Side-chain requirements of a nanobody against a RelE family toxin

A binder at this site must cope with three kinds of chemistry close together: an exposed strand edge with backbone groups available for hydrogen bonding, a hydrophobic patch between that strand and the neighbouring helices, and a rim bearing charged side chains. The target is a RelE family toxin of a type II toxin-antitoxin system from Verrucomicrobiaceae, and the binder is a nanobody. All structures here are computed, and the effect of each sequence change is inferred from those predictions rather than measured.

Target sequence: MRSIVFHRRAAKYLSRMPRERAIQVRDALREVAGLANIADHPDIKPMSGNLTGWSRLRVGSYRAILTVIEIDNVLYVDALGPRGDIYKG

Starting nanobody: QVQLVESGGSLVQPGGSLRLSCAASGRTSDLPNMGWFRQAPGKEREFVAAINLRFGDINYADSAKGRFTLSRDNTKNTVYLQMNSLKPDDTAVYYCAATNVFVLNLKGMPMKYWGQGTQVTVSS

Computed backbone of the complex, before any changes:
């Protein structure tokens, strides 16, 4: 439903992941992009503090930092990385 | 710096077929997305089809589903649009387009690079 647009750093991380893991991330992001409210996804948690307005998505041992840009109907992926290294929250 | 060159536009009768080609040149390594848009006289440019070049996922506009097939040849940085069962409503300038950002489920969002267009005319 929503297009999924990647920040360059997230796309770069995705390109360096093992193919099977990259496919898992793609599929999880497509699930999130199909939701009217992304908070309904079981692996989404909102972030807090100076990252309020962003959410993190768990995909196995990886985390994606993302938000919805409603005016463009876009799921924006700001960062992708291993757990513990992406953002504090 | 990516250049896109379309070819294959022609005059055809209703029910006919055409194959459009788009060759990408310049800095094309890891080019994220390519696709096709079209613009009929007096209408806004509209999305036809696009492919994510990393995963191979393809999206079609409703007007193209079942009649048009997008495919690629990564060894030449070329995408093709096979158009079957053409109708007068398919008459348009067809533009190849590409993103400079990585996108999944690409639809009618803004593209970065555009070709010059190739005319397709469906008329008896």

Residues are numbered sequentially along each chain, not by an antibody convention. In the starting model, the binder's CDR3 loop runs along the target strand from Ser3 to Phe6, while CDR2 meets helical residues between Leu14 and Arg30. All mutations are in the binder. Each mutant is built on and compared with the template, the best design up to that point.

1. V101I and K107R alter CDR3, where Val101 grazes target Val5 and Phe6 and Lys107 hydrogen-bonds to the backbone of target Met1. The mutant is predicted to bind better and becomes the template. Ile101 only brushes Val5, and Arg107 loses the hydrogen bond and lies lightly against target Ser3, so the contacts do not explain the gain.

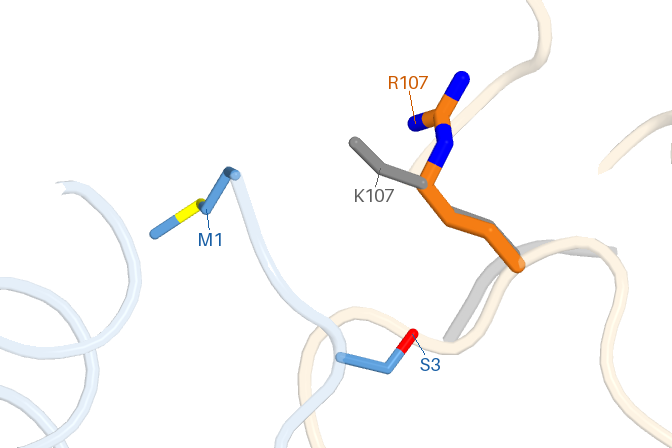
K107R beside target Met1 and Ser3, with the old side chain gray, the new one orange and target residues blue. Throughout, dashed lines are the polar contacts of just the one model drawn; some don't hold up in repeat predictions, and the text doesn't count them.

2. D57Q replaces a CDR2 aspartate that forms salt bridges with target Arg26 and Arg30, and N105W replaces a CDR3 asparagine hydrogen-bonded to target Met1, Arg2 and Ser3. Computed binding goes down sharply, and no reliable arrangement of the complex emerges. Glutamine lacks the negative charge and tryptophan lacks the small amide, so either could be responsible.

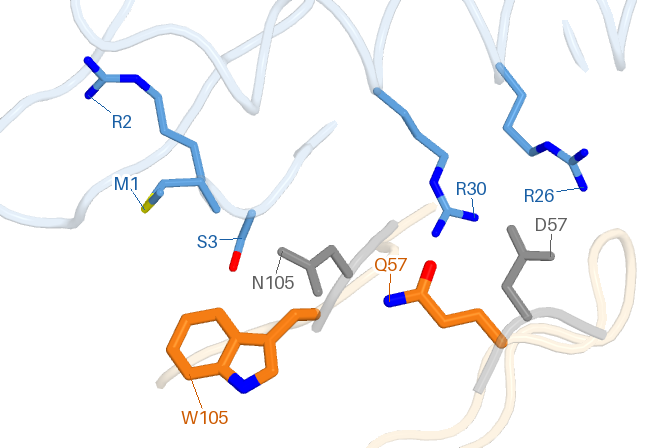
N105W and D57Q with target Met1, Arg2, Ser3, Arg26 and Arg30.

3. I101V, R107G and P110H change two residues that skim target Val5 and Ser3, respectively, and a proline without lasting contact. This mutant comes out behind in the prediction. Val101 makes no stable contact and Gly107 stays near Ser3, while His110 packs against Val5 and binder Met109 ceases to. That exchange may gain little, and glycine may loosen the loop.

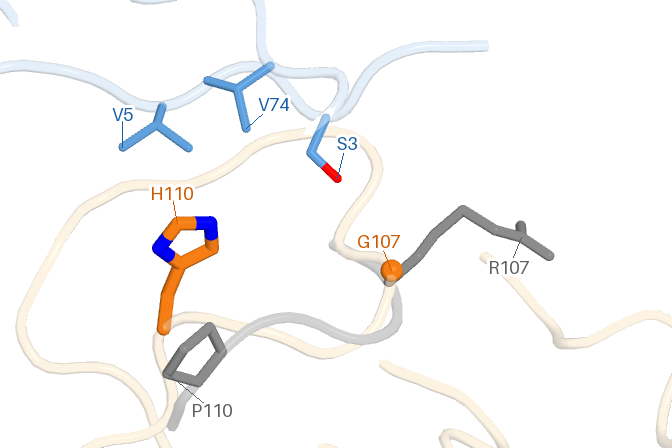
R107G and P110H with target Ser3, Val5 and Val74.

4. F102A is paired with R107K. Phe102 shares a backbone hydrogen bond with target Phe6 and rests against Phe6, Ala11 and Leu14, whereas Arg107 merely grazes Ser3. The mutant is predicted to bind far more weakly. Lys107 still grazes Ser3, but Ala102 reaches only Phe6, and the binder shifts, losing contacts made by its Arg54, Val103 and Leu104. The missing ring probably matters most, since the backbone bond survives.

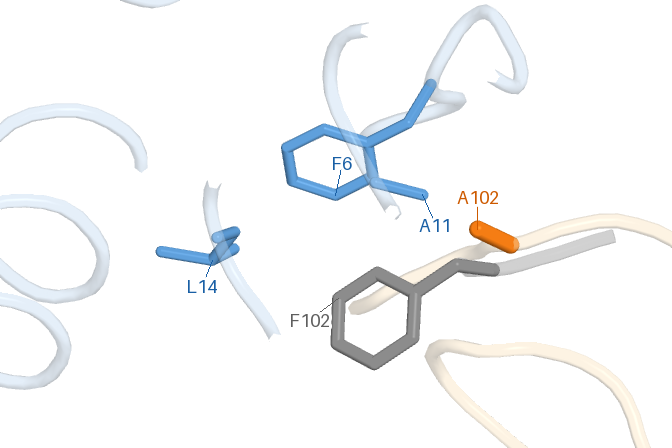
F102A with target Phe6, Ala11 and Leu14.

5. F102W enlarges the ring lying on target Phe6, Ala11 and Leu14, and V103I lengthens the side chain on target Val5. Together they are predicted to diminish binding greatly. Trp102 extends to target Ser15 and binder Met109 reaches target Val74, but Ile103 touches the strand only lightly. Binder Arg54 loses its hydrogen bond to Ala11, and Asp57 and Leu104 stop packing against target Arg26. The added bulk may disturb the fit.

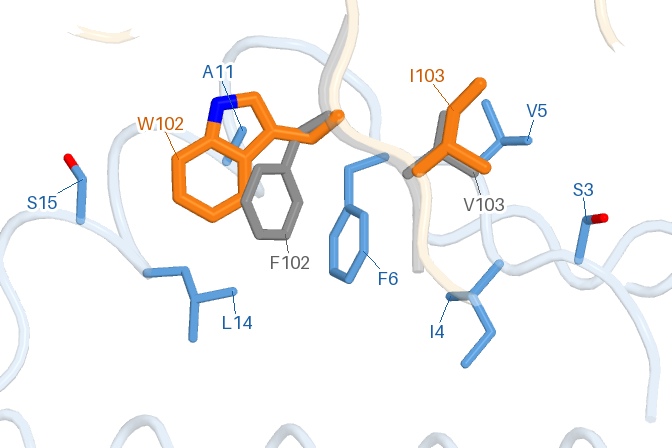
F102W and V103I with target Ser3 to Phe6, Ala11, Leu14 and Ser15.

6. L104I and N105Q are conservative exchanges. Leu104 pairs its backbone with target Ile4 and contacts Ile4, Phe6 and Arg26, while Asn105 bonds to the target's first three residues. The mutant is predicted to bind worse. Ile104 keeps the leucine's contacts, but Gln105, though still touching Met1 and bonded to Ser3, loses the bonds to the Met1 and Arg2 backbone. Its extra methylene may misplace the amide.

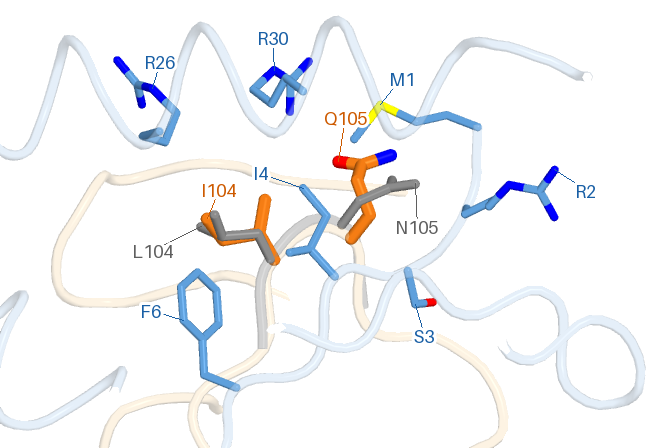
L104I and N105Q with target Met1 to Ile4, Phe6, Arg26 and Arg30.

7. F102L substitutes an aliphatic group for the ring on target Phe6, Ala11 and Leu14, and N105G removes the amide bonded to the target's N-terminus. The pair comes out far behind in the prediction, with no dependable placement of the binder. Reduced packing and a more flexible loop are both plausible causes.

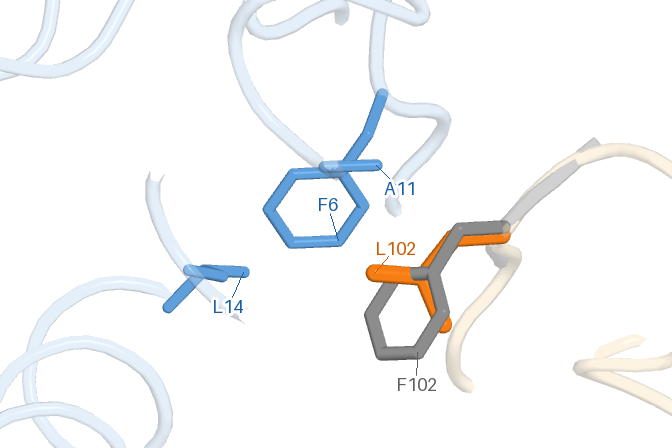
F102L with target Phe6, Ala11 and Leu14.

8. F55A, D57R and R107I replace the CDR2 ring lying on target Leu14, Ala22, Ile23 and Arg26, the aspartate paired with Arg26 and Arg30, and the arginine near Ser3. Computed binding falls steeply, and the binder's position becomes uncertain. Alanine would leave the helical patch uncovered, and Arg57 would bring a positive charge toward two target arginines.

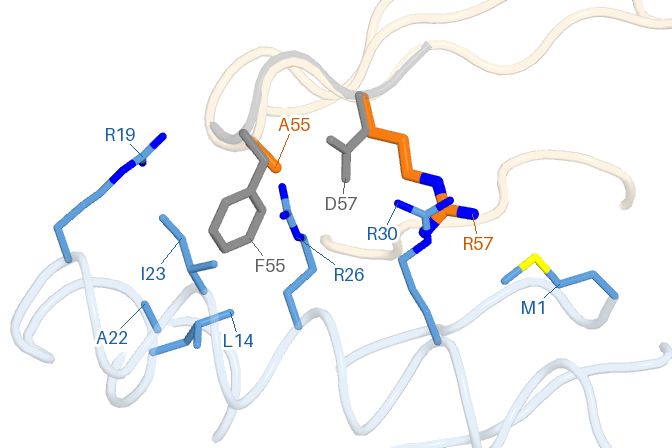
F55A and D57R, laid onto the template's pose, with target residues including Leu14, Ile23, Arg26 and Arg30.

9. L104Y and L106I change the leucine on target Ile4, Phe6 and Arg26 and another that only brushes Ser3. The mutant is predicted to bind much worse, and the model finds no convincing complex. Tyrosine may be too long and polar for this spot, although isoleucine's branching near the backbone could also strain the loop.

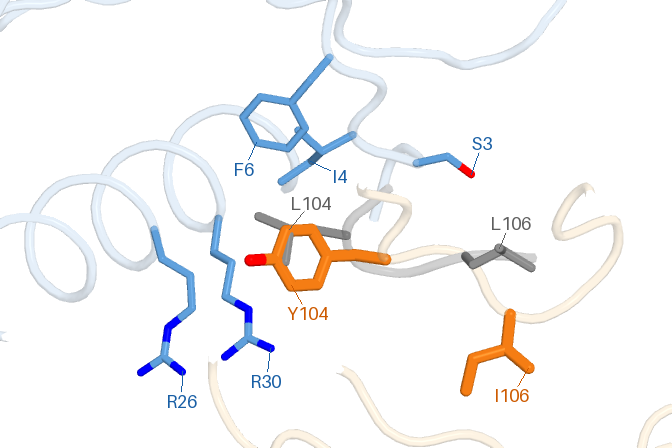
L104Y and L106I with target Ser3, Ile4, Phe6, Arg26 and Arg30.

10. M109K replaces a methionine resting on target Val5, and P110H replaces the proline that has no lasting contact. The combination is predicted to boost binding and is adopted as the template. Lys109 forms a salt bridge with target Asp72, while His110 takes over Val5. Histidine also appears in mutant 3, where Met109 loses its contact without gaining another, so the benefit may depend on giving position 109 a new partner.

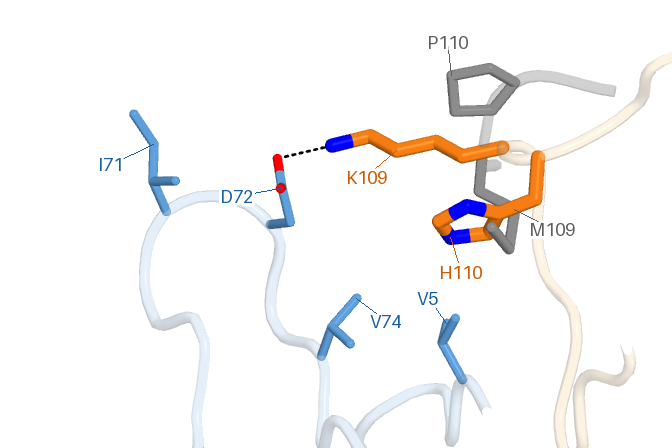
M109K and P110H with target Val5, Ile71, Asp72 and Val74.

11. F55D, D57P and F102T replace both rings that contact target Leu14, along with the carboxylate that meets Arg26 and Arg30. Computed binding goes down heavily, and no trustworthy pose remains. Small polar side chains are presumably poor cover for the hydrophobic patch, and proline cannot form salt bridges, but these effects cannot be separated.

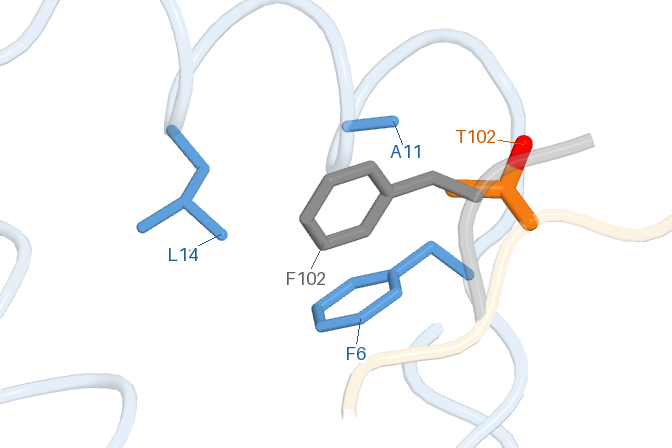
F102T with target Phe6, Ala11 and Leu14.

12. D57S changes the partner of target Arg26 and Arg30, and L106I the leucine at the margin of Ser3. This mutant is predicted to bind much more weakly. Ser57 hydrogen-bonds to Arg30 alone, while Ile106 keeps the same faint contact. A neutral hydroxyl probably cannot stand in for the salt bridges, though L106I, shared with mutant 9, may contribute.

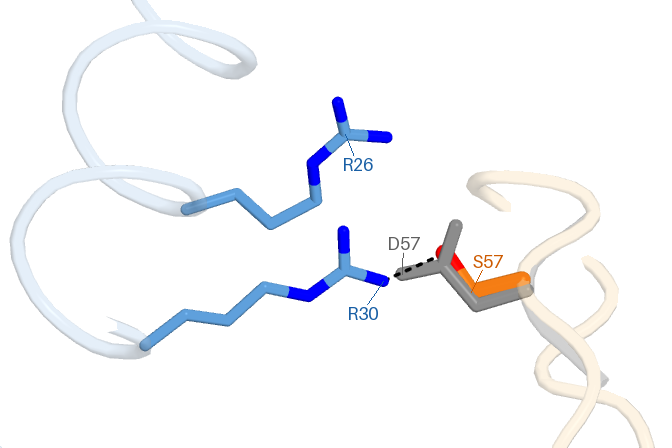
D57S with target Arg26 and Arg30.

13. V103L and H110L alter two residues that both lie against target Val5. The mutant comes out well behind the template in the prediction. Leu103 maintains its contact, but Leu110 hardly reaches Val5, and binder Lys109 loses its salt bridge to target Asp72. Histidine may help position that lysine, or the larger residue at 103 may crowd the area.

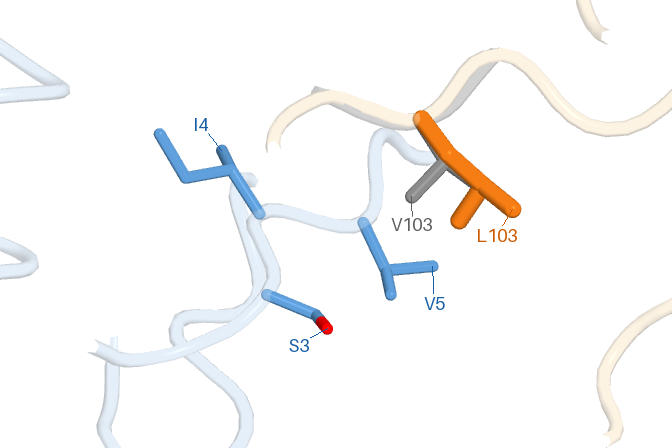
V103L with target Ser3, Ile4 and Val5.

14. P32K in CDR1 and N52D in CDR2 change residues with no persistent target contact. They accompany R54L, which replaces an arginine touching target Ser15 and hydrogen-bonded to the Ala11 backbone. The mutant is predicted to bind more tightly, and all three mutations enter the template. Leu54 packs against Leu14 and Ser15 and bonds through its backbone to target Arg19, while binder Asn105 loses its bond to Arg2. Leucine plausibly extends the hydrophobic cover, although Lys32 and Asp52, still out of contact, could act indirectly.

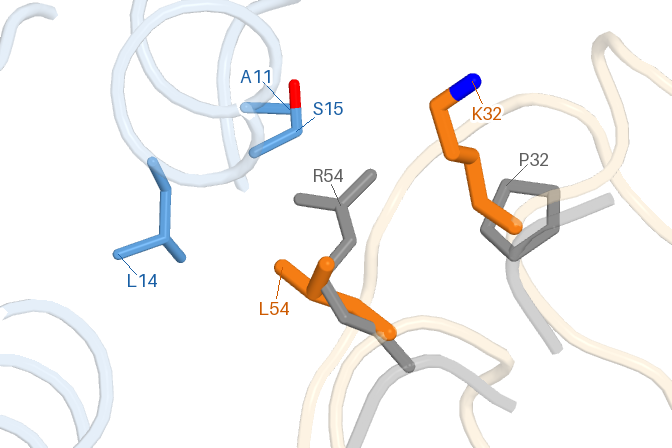
R54L and P32K with target Ala11, Leu14 and Ser15.

15. I101T and R107P affect light contacts, the isoleucine's with target Val5 and Phe6 and the arginine's with Met1 and Ser3. Computed binding goes down. Thr101 touches the same residues, while Pro107 has no stable contact. Binder Asn105 trades its bonds to Met1 and Ser3 for one to Arg2, and Leu106 now bonds to Ser3, suggesting that proline reshapes this stretch of the loop.

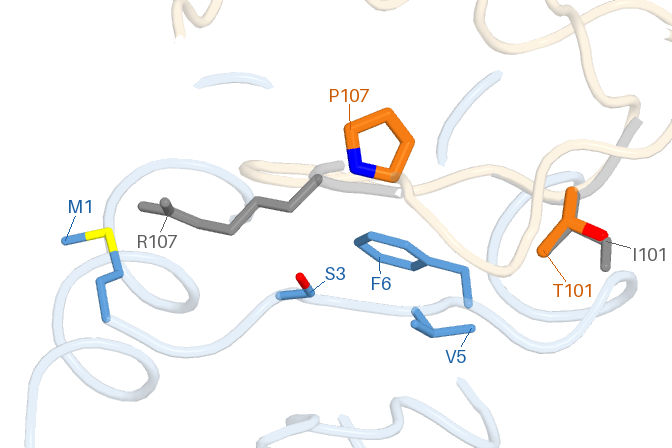
I101T and R107P with target Met1, Ser3, Val5 and Phe6.

16. N100S changes a residue with no regular target contact, and L104F the leucine now lying on target Ile4 and Phe6. The mutations are predicted to diminish binding. Ser100 remains out of contact, and Phe104 keeps the leucine's interactions while adding target Arg26. The contacts leave the decline unexplained, though the ring may fit less comfortably or Asn100 may support the loop.

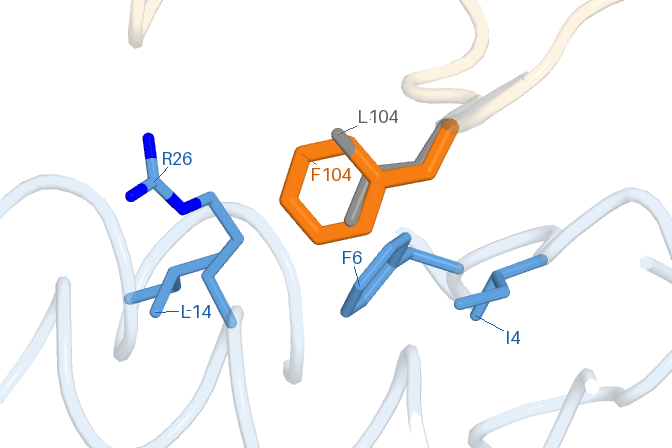
L104F with target Ile4, Phe6, Leu14 and Arg26.

17. I101L, L104Y and R107Y replace the leucine on target Ile4 and Phe6 and two peripheral residues, one grazing Val5 and Phe6, the other Met1 and Ser3. The mutant is predicted to bind far worse. Leu101 and Tyr107 touch the target only faintly. Tyr104 keeps its interactions with Ile4 but leaves Phe6 for Arg30, which, with mutant 9, suggests that tyrosine fits this hydrophobic spot poorly.

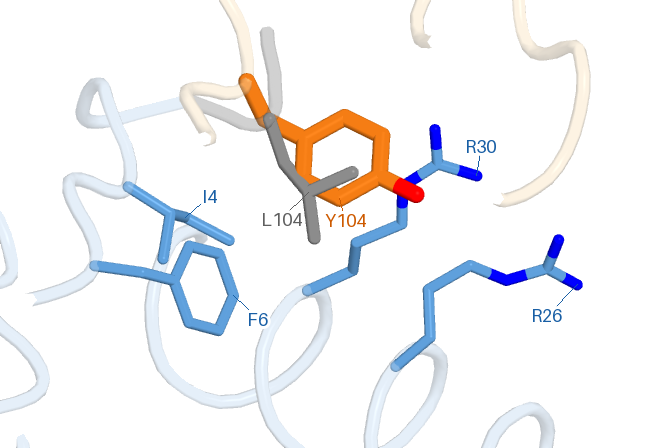
L104Y with target Ile4, Phe6, Arg26 and Arg30.

18. F55L and F102R exchange the ring on target Leu14, Ala22, Ile23 and Arg26 and the ring on Phe6, Ala11 and Leu14. Computed binding drops markedly. Leu55 packs only against Arg26, with a new backbone bond to target Arg19, and Arg102 retains Phe6 and Ala11 but not Leu14. Binder Asn105 switches a bond from Met1 to Arg2. The likely cost is lost hydrophobic cover, worsened by placing a charge in the patch.

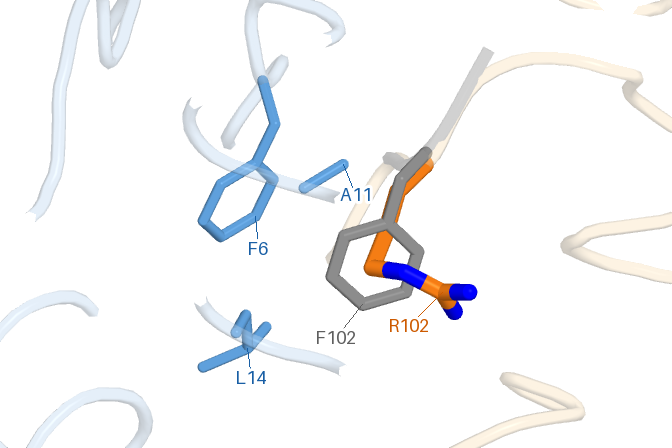
F102R with target Phe6, Ala11 and Leu14.

19. F102W and L104S change the two residues that flank target Phe6, the first also touching Ala11 and Leu14 and the second Ile4. The mutant is predicted to bind far more weakly. Both backbone bonds to the strand persist and binder Phe55 gains one to target Arg19, but Trp102 loses Ala11, Ser104 loses Phe6, and Asn105 stops packing against Met1. Backbone pairing apparently needs well-fitted side chains alongside it.

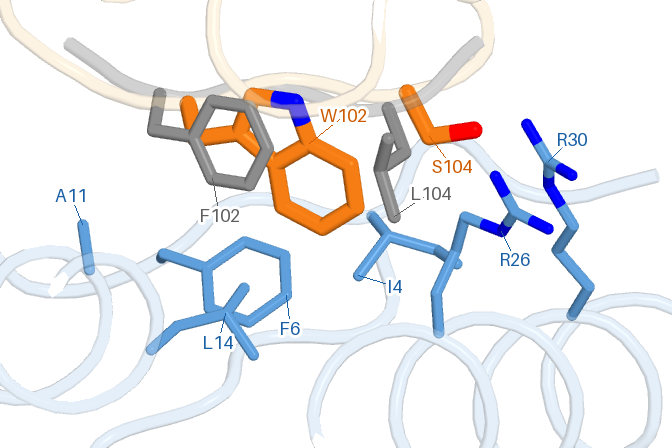
F102W and L104S with target Ile4, Phe6, Ala11, Leu14, Arg26 and Arg30.

The best design is mutant 14, which carries P32K, N52D, R54L, V101I, K107R, M109K and P110H. It has a confidently modelled interface and is predicted to bind far better than the starting nanobody.

Final sequence: QVQLVESGGSLVQPGGSLRLSCAASGRTSDLKNMGWFRQAPGKEREFVAAIDLLFGDINYADSAKGRFTLSRDNTKNTVYLQMNSLKPDDTAVYYCAATNIFVLNLRGKHMKYWGQGTQVTVSS

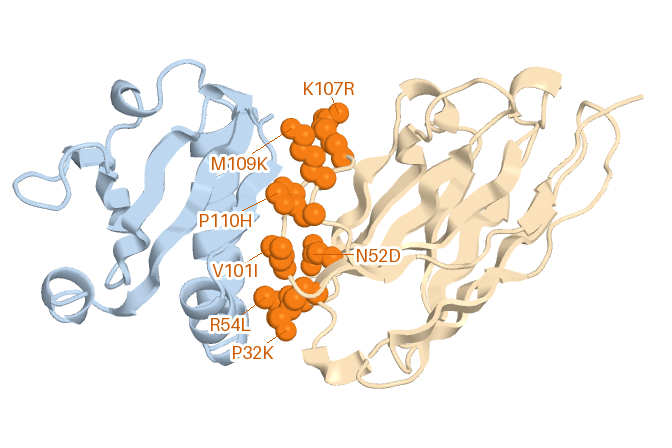
The whole final complex, with the target pale blue, the binder pale orange and side chains that differ from the start as orange spheres.

Because every mutant combines mutations, preferences at single positions remain inferences. The predictions favor a CDR3 that pairs its backbone with target Ile4 and Phe6, carrying phenylalanine at 102 over Phe6, Ala11 and Leu14, a compact valine at 103 on Val5, and leucine at 104 against Ile4 and Phe6. In CDR2 they favor phenylalanine at 55, and probably leucine at 54, to cover the helical surface around target Leu14. At the rim they favor a carboxylate at 57 for target Arg26 and Arg30, a short amide at 105 for the N-terminal backbone, and lysine at 109 for target Asp72, with histidine at 110 covering Val5.

The changes to avoid, by these predictions, are shrinking either phenylalanine, enlarging residues 102 to 104, putting polar or charged groups into the hydrophobic patch, and removing the negative charge at 57. Glycine and proline at 107 also appear only in mutants that fall behind. The computed gains come from mutations around the edge of the interface that leave its central side chains in place.